Fitting a nanobody to a Ligilactobacillus minor capsid protein

A surface that mixes exposed hydrocarbon with charged groups poses a double problem. A binder must cover the nonpolar patches closely, yet give each polar group it covers a partner or continued access to water. The site considered here, on a minor capsid protein from Ligilactobacillus, is such a surface: a helix and its neighboring loops and strand set aromatic and aliphatic side chains among carboxylates, serines and a lysine.

The target sequence is MIDLEERLQEAITSANLDLPTELYSGYLSGLDTPELRLMLLPGSQTIEEDMVGNKTRQFLAEVRMRDDDESRIQDTLYKIASFLDSEAFNLQSGNSSFTFTDLTITDFPHLIYADEGGKLIYTLDFSLTVDTYANGKD

The starting nanobody (VHH) sequence is EVQLVESGGGLVQPGGSLRLSCAASDYTGSIYFMGWYRQAPGKGREFVAAILGRGSTFYADSVKGRFTISRDNSKNTVYLQMNSLRAEDTAVYYCAALTLGDGAPFYWGQGTQVTVSS

Folding the sequences together gives this model.
């Protein structure tokens, strides 16, 4: 089992960013404000595979935030984007299931939903490139 | 505490150019985000452009192709080159920065006025 999402969630929550709510994995529930969620999207791409089955894979990821305070959304997601794009950013698998090679912010945080009740949802979109191993048990 | 000082604003005709500067000082950590926001009279503050710690740049759709953000790391200074200026670009332009540290606080400059008028 690749532990990429778990390590990513831990990295963000351990970065001392003074986030206004806890970052959980999964979809926004729509029950709370502020609500902050991380998800690796299904459908990773294999970019390269060697003869023994080791792969370079690209995962798409998003951090979404739901809130009625747009400044709080922007501040929160800008902090997360800045941390993800820092030179020191790295991920280390806890079970040797992947080696992290790169993270690219694909879209700066932007609005994807607004309702008549004043609730807003922003998304921060990025990709992660990792190497995975044929036996997965090194 | 980070201090941000903007400069380079002024009065310019439509189609003209300006270059804004923002110098950062009095910081104890690395600056991971520097960016520009603007606020026109009677409107909220809107994002214009940002440069992140690894040099990636991002722009609001309204300024893409006309504005260029850049950074001189030796001076901790960010620039906004504004070309093909339009009346709707008239606003107070604010520099913002984000540092790594306890709580990753945002810092704001006092703003510089840009006026595009015939």
């Amino acid at each position: 089992m690749i532990d990429l999402e778990e390590r990513l969630q831990e990295a963000i929550t351990s970065a001392n960013l003074d986030l206004p709510t806890e970052l959980y994995s999964g979809y926004l529930s729509g029950l709370d404000t502020p609500e902050l969620r991380l998800m690796l999207l299904p459908g990773s791409q294999t970019i390269e595979e060697d003869m023994v089955g080791n792969k370079t894979r690209q995962f798409l990821a998003e951090v979404r935030m739901r809130d009625d305070d747009e400044s709080r959304i922007q501040d929160t997601l800008y902090k997360i984007a800045s941390f993800l794009d820092s030179e020191a950013f790295n991920l280390q698998s806890g079970n040797s299931s992947f080696t992290f090679t790169d993270l690219t912010i694909t879209d700066f945080p932007h609005l994807i939903y607004a309702d008549e009740g004043g609730k807003l949802i922003y998304t921060l979109d990025f990709s992660l490139t990792v190497d995975t191993y044929a036996n997965g048990k090194d | 505490e980070v201090q941000l000082v903007e400069s380079g604003g002024g009065l310019v005709q439509p189609g003209g150019s300006l270059r804004l500067s923002c110098a950062a000082s009095d910081y104890t950590g690395s600056i991971y985000f520097m960016g520009w926001y603007r606020q026109a009279p009677g409107k909220g503050r809107e994002f214009v452009a940002a440069i992140l710690g690894r040099g990636s740049t991002f722009y609001a759709d309204s300024v893409k192709g006309r504005f260029t953000i850049s950074r001189d790391n030796s001076k901790n200074t960010v620039y906004l080159q504004m070309n093909s200026l339009r009346a709707e670009d008239t606003a107070v332009y604010y520099c913002a920065a984000l540092t790594l540290g306890d709580g990753a606080p945002f810092y704001w400059g006092q703003g510089t006025q840009v006026t595009v008028s015939s």

Every structure and binding outcome here is a computed prediction, with no experimental measurement behind it. Residues are numbered sequentially along each chain, rather than by an antibody convention.

In the starting model, binder Phe33, Phe47, Ala50, Leu52 and Phe58 gather around target Phe108. Binder Arg54, in the CDR2 loop, reaches the acidic region around target Asp85, while CDR3 lies against target Asn16, Leu17 and the helix near Lys79. Each design is made from, and compared with, the best so far, called the reference.

1. All told, the Gly53Tyr variant is predicted to bind more strongly than the starting nanobody. Glycine at this CDR2 position only grazes target Asp85. Tyrosine makes a backbone hydrogen bond to that residue, and both rests against and hydrogen-bonds to target Glu87. Binder Phe33 also gains contact with target Tyr78, and binder Arg54 bonds to the backbone of target Asp85. Better pairing along this acidic edge may explain the gain, and the design becomes the reference.

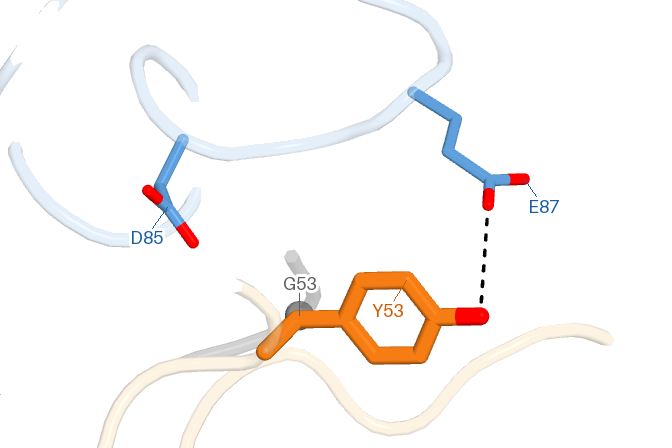
Gly53Tyr beside target Asp85 and Glu87, with the old side chain in gray, the new one in orange and target residues in blue. Throughout, dashed lines are the polar contacts of just the one model drawn; the text goes by what most predictions agree on, which may be fewer bonds.

2. For Ala104Leu, the computed binding is far weaker than that of the reference. In CDR3, the alanine fits against target Leu17 and Lys79, whereas leucine keeps only Leu17. Binder Phe58 picks up target Asp107, but binder Phe33 loses target Tyr78. The space appears to suit a methyl group better than a longer, branched chain, and alanine stays.

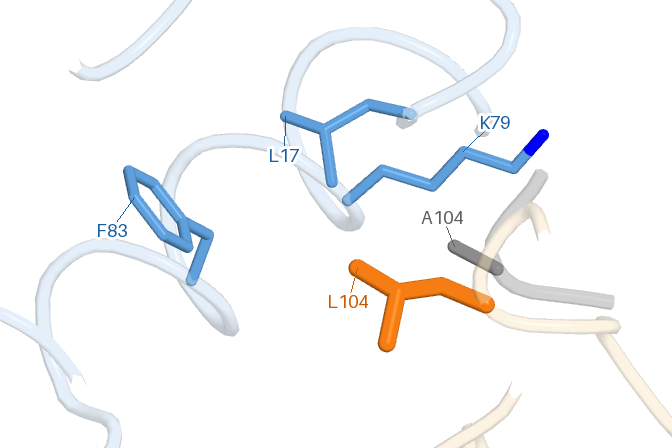
Ala104Leu with target Leu17, Lys79 and Phe83.

3. Leu98Thr is flagged by prediction as probably looser than the reference. This CDR3 leucine lies against target Lys79, whose methylene groups offer a nonpolar surface despite its charged tip. The shorter, more polar threonine merely brushes target Ser82, and binder Leu52 parts from target Phe108. Lost hydrophobic reach is a likely cause, and leucine is retained.

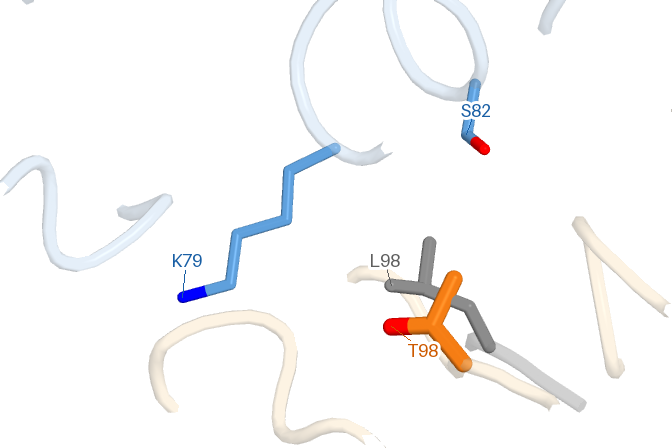
Leu98Thr with target Lys79 and Ser82.

4. Overall, the Ala104His variant is expected to bind much more weakly. Where alanine nestles against target Leu17 and Lys79, the histidine design has no reliable bound arrangement from which to read contacts. Together with the leucine result, this suggests little room at position 104. The reference stands.

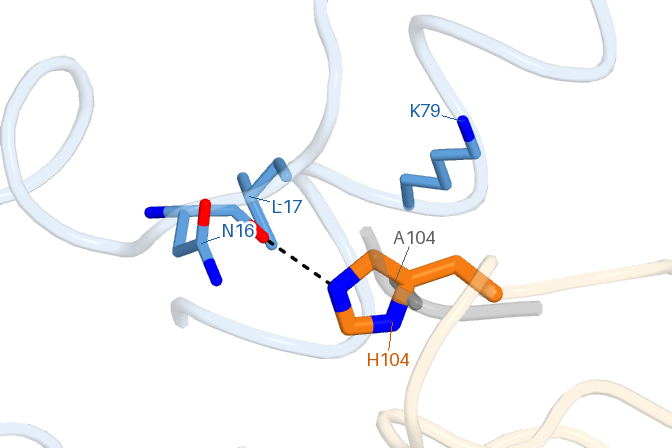
Ala104His with target Asn16, Leu17 and Lys79.

5. With Tyr53Lys and Leu98Ser together, predicted binding is far weaker than that of the reference. The swaps replace the tyrosine that engages target Asp85 and Glu87 and the leucine that covers target Lys79. The new complex cannot be placed with confidence. Serine may share threonine's shortcoming at position 98, but the effects cannot be separated, and neither swap is kept.

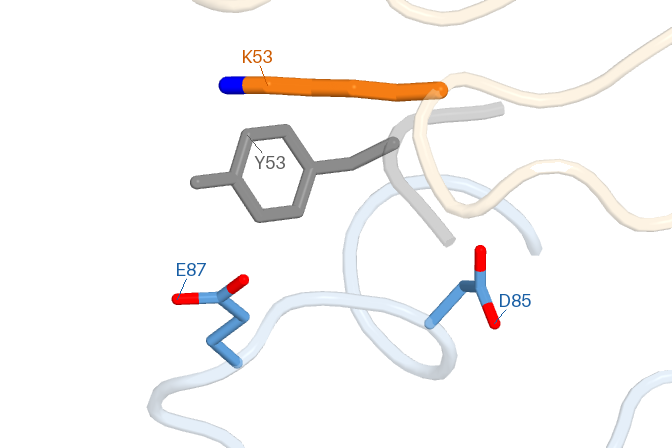
Tyr53Lys with target Asp85 and Glu87.

6. The prediction for Leu100Arg is a probably looser hold than that of the reference. Leucine at this CDR3 position touches target Ser82 and Phe83, while arginine finds no lasting partner. Binder Ala104 loses target Leu17, although binder Leu52 and Phe58 gain target Ile105 and Asp107, respectively. A charged group seems a poor substitute on this uncharged patch, and leucine remains.

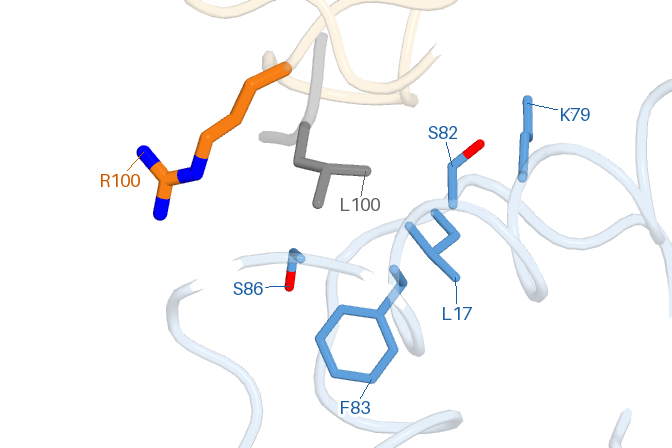
Leu100Arg with target Leu17, Lys79, Ser82, Phe83 and Ser86.

7. All told, the variant carrying Phe33Pro and Pro105Glu is predicted to bind more strongly. In CDR1, phenylalanine touches target Tyr78 and Phe108, whereas the compact proline sits on target Ser82. Position 105, in CDR3, has no persistent target contact before or after.

The surrounding interface shifts. Binder Tyr53 meets target Ser86, binder Arg54 bonds to that serine's backbone, and binder Phe58 reaches target Asp107. Meanwhile, binder Tyr32 leaves target Ser86, and binder Gly103 loses its backbone hydrogen bonds to target Asn16 and Lys79. Because proline restricts the backbone, adding one and removing another may reseat the loops, but neither swap can be credited alone. Both enter the reference.

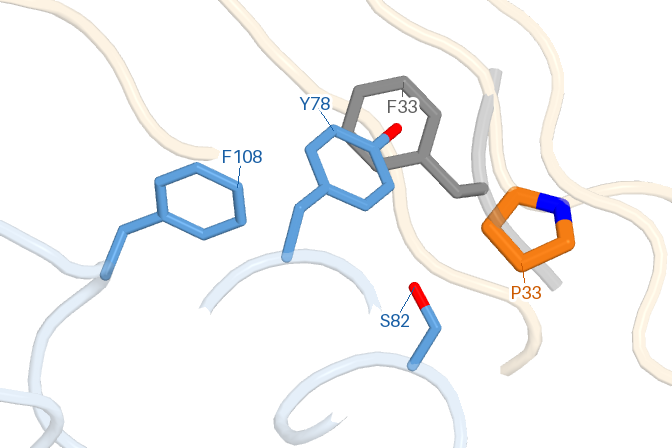
Phe33Pro with target Tyr78, Ser82 and Phe108.

8. The next design pairs Leu52Ile with Gly103Glu, and its modeled binding is far weaker than that of the reference. In CDR2, isoleucine keeps leucine's contacts with target Asp85, Ile105 and Phe108. In CDR3, glycine skims target Asn16, while glutamate settles on nothing. Binder Arg54 gains a bond to the backbone of target Leu103, and binder Tyr53 loses target Ser86. These modest changes do not explain so large a decline. Both swaps are dropped.

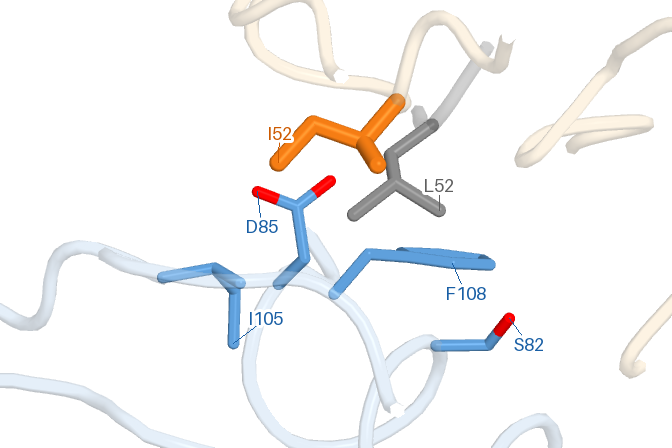
Leu52Ile with target Ser82, Asp85, Ile105 and Phe108.

9. Pro33Met with Ala50Tyr is flagged as probably much looser in the computed comparison. In the reference, the proline rests on target Ser82 and the CDR2 alanine on target Phe108. With both enlarged, no dependable binding geometry emerges. Crowding is plausible, though either swap could be responsible, and neither is carried forward.

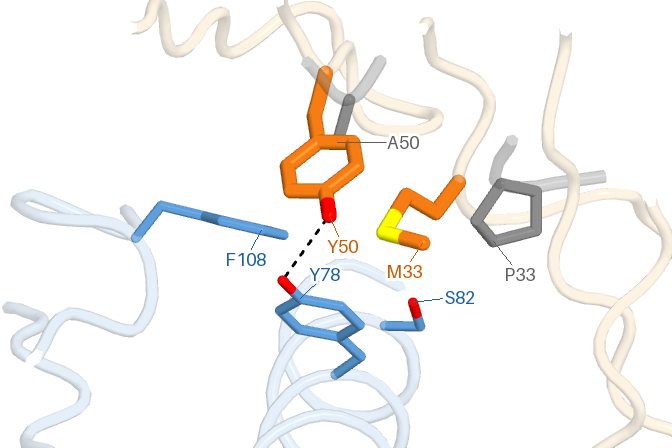
Pro33Met and Ala50Tyr with target Tyr78, Ser82 and Phe108.

10. On balance, the Phe58Arg variant is predicted to bind far more weakly. The CDR2 phenylalanine spans target Ile105, Asp107 and Phe108, but the arginine design has no convincing position on the target. Although an aspartate is nearby, this patch apparently favors a broad nonpolar ring over a positive charge. Phenylalanine stays.

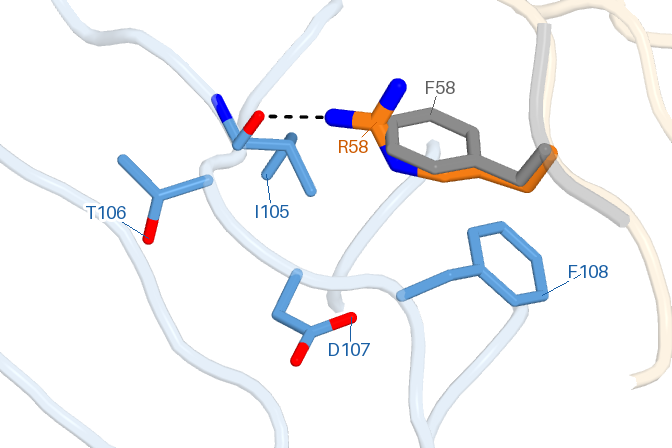
Phe58Arg with target Ile105, Thr106, Asp107 and Phe108.

11. For Tyr53Gly, the computed binding is stronger than that of the reference. Restoring glycine gives up hydrogen bonds to target Asp85 and Glu87 and packing against Ser86 and Glu87, leaving a faint touch on Asp85. Binder Arg54 now lies against target Ser86 and Glu87, and bonds to the target backbone at Leu103 instead of Asp85 and Ser86. Binder Phe58 loses target Asp107.

The arginine thus appears to take over surface that tyrosine vacates. Since the opposite swap is favorable in the first design, the preference at position 53 seems to depend on the intervening changes at 33 and 105. The glycine design becomes the reference.

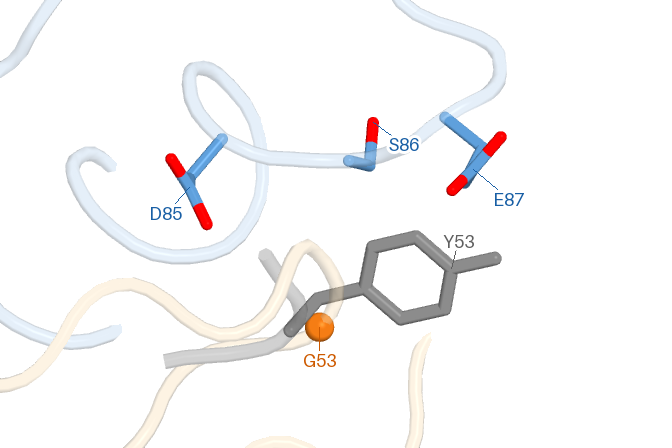
Tyr53Gly with target Asp85, Ser86 and Glu87.

12. Ala50Ile is, by prediction, probably looser than the reference. Both side chains touch target Phe108, but with isoleucine present, binder Leu52 loses that ring. Binder Arg54 also leaves target Ser86, and binder Ser56 loses its hydrogen bond to target Asp85. New contacts from binder Gly53, Phe58 and Leu98 to target Asp85, Asp107 and Ser82, respectively, apparently do not compensate. The extra bulk may displace its neighbors, and alanine is kept.

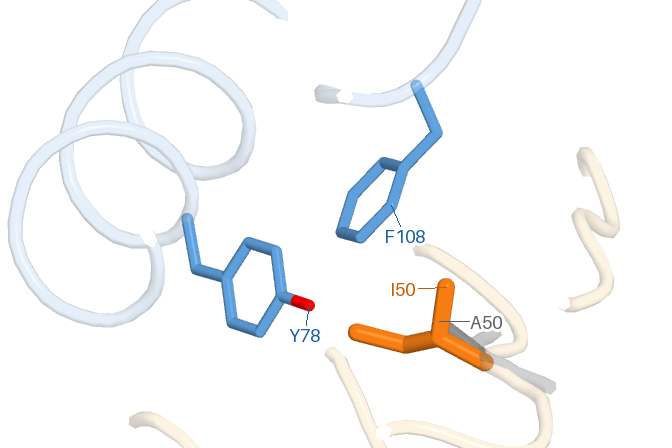
Ala50Ile with target Tyr78 and Phe108.

13. All told, the Phe106Tyr variant is expected to bind more weakly. This CDR3 phenylalanine lies across target Asp75, Tyr78 and Lys79, and tyrosine keeps Asp75 and Tyr78 only. The salt bridge from binder framework Arg45 to target Asp75 disappears, though binder Leu100 gains target Phe83. Accommodating the hydroxyl may shift the ring and disturb the ion pair. The reference is unchanged.

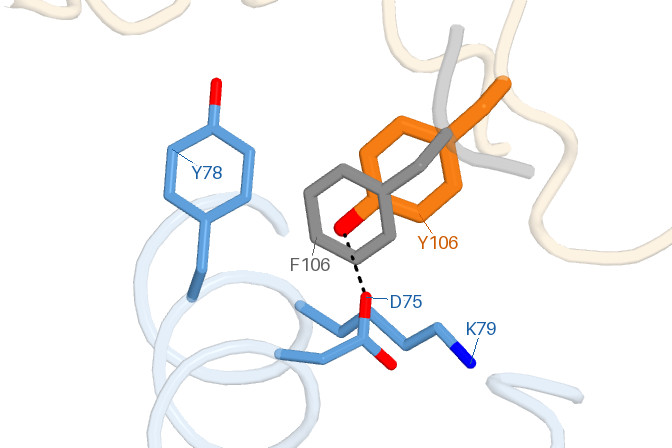
Phe106Tyr with target Asp75, Tyr78 and Lys79.

14. When Pro33Ala accompanies Ser56Asn, predicted binding is far weaker than that of the reference. Position 33 moves from target Ser82 to Tyr78. In CDR2, asparagine preserves serine's hydrogen bond to target Asp85 and adds packing there. Binder Tyr32 replaces binder Leu100 against target Ser82, and binder Arg54 loses its backbone hydrogen bond to target Asp85. This rearrangement may be costly, but it cannot be assigned to one swap. Neither is retained.

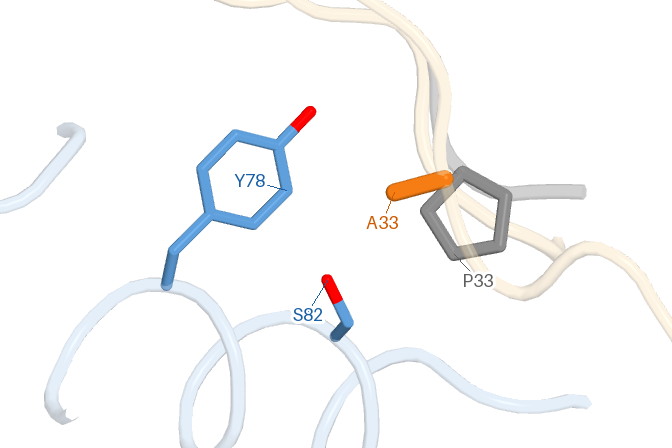
Pro33Ala with target Tyr78 and Ser82.

15. Prediction flags Phe106Arg as probably far looser than the reference. Of phenylalanine's target partners, Asp75, Tyr78 and Lys79, arginine keeps only Tyr78, and binder Arg45 again loses its salt bridge to target Asp75. As with tyrosine, a more polar group seems to fit less well, here perhaps with added repulsion from the target lysine. Phenylalanine remains.

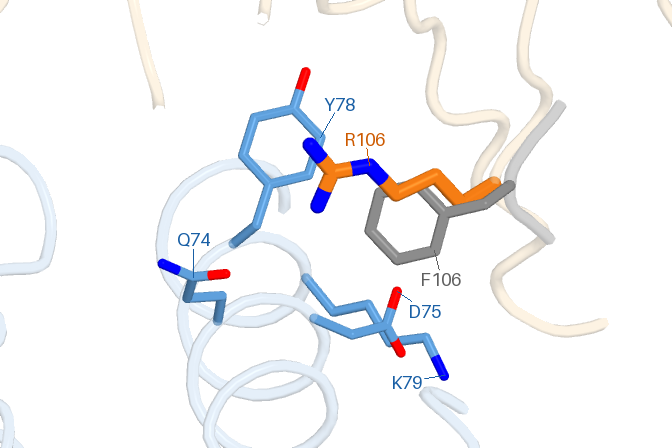
Phe106Arg with target Gln74, Asp75, Tyr78 and Lys79.

16. Overall, the Pro33Asp variant is computed to bind much more weakly. Proline contacts target Ser82, whereas the aspartate design yields no trustworthy complex. Burying a carboxylate near target Tyr78 and Asp85 could be unfavorable, as could releasing the backbone constraint, but there are no contacts to decide the matter. Proline stays.

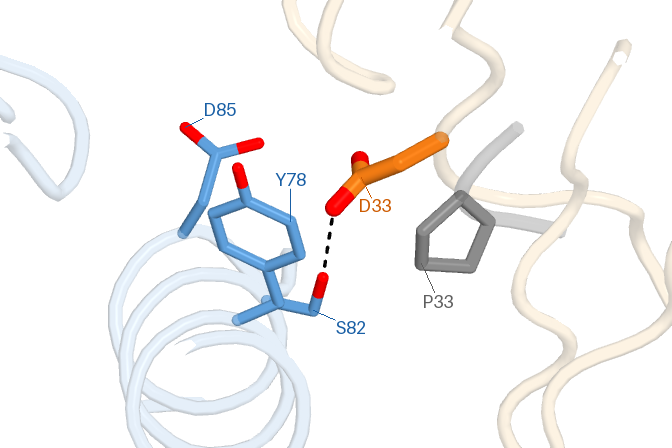
Pro33Asp with target Tyr78, Ser82 and Asp85.

17. For Pro33Gln combined with Gly53Lys, modeled binding is far weaker than that of the reference. Long, flexible side chains replace the proline on target Ser82 and the glycine beside target Asp85, and the nanobody's placement becomes uncertain. Nearby target acids apparently do not ensure a benefit from this positively charged pair of swaps, whose separate effects are unknown. Neither is adopted.

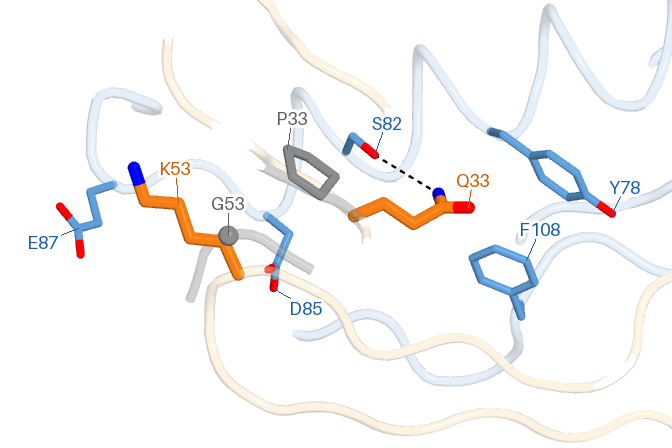
Pro33Gln and Gly53Lys with target Tyr78, Ser82, Asp85, Glu87 and Phe108.

The best overall is design 11. With position 53 back to glycine, it differs from the start only by Phe33Pro and Pro105Glu. It is predicted to bind far more strongly than the starting nanobody, and its interface is modeled with moderate confidence.

Its sequence is EVQLVESGGGLVQPGGSLRLSCAASDYTGSIYPMGWYRQAPGKGREFVAAILGRGSTFYADSVKGRFTISRDNSKNTVYLQMNSLRAEDTAVYYCAALTLGDGAEFYWGQGTQVTVSS

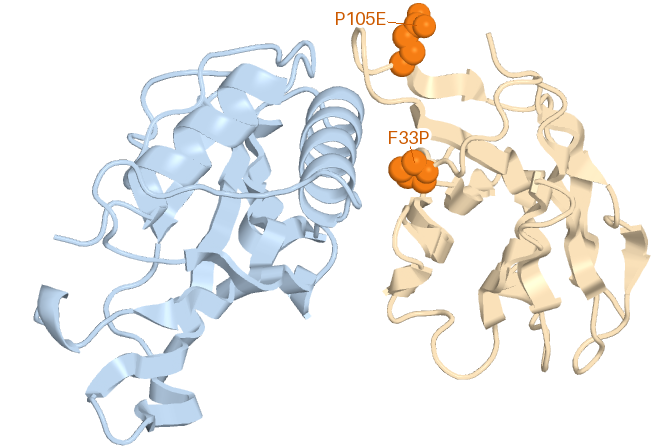
The whole final complex, with the target in pale blue, the binder in pale orange and the side chains that differ from the start as orange spheres.

For this target, the predictions favor closely fitted nonpolar contacts bordered by specific polar ones. Binder Phe47, Ala50, Leu52 and Phe58 enclose target Phe108, with a small residue preferred at 50 and an aromatic ring at 58. Along the target helix, the favored binder residues are leucines at 98 and 100, a small alanine at 104 and phenylalanine, without a hydroxyl, at 106. At the border, binder Arg45 and Arg54 pair with target Asp75 and Asp102, respectively, and binder Ser56 bonds to target Asp85, although no design tests these residues individually.

The predictions also favor binder Pro33 and Glu105 as a pair, and in their presence glycine over tyrosine at 53. They disfavor added bulk at binder positions 50 and 104, a short polar residue at 98, aspartate at 33, and arginine in place of the hydrophobic side chains at 58, 100 and 106.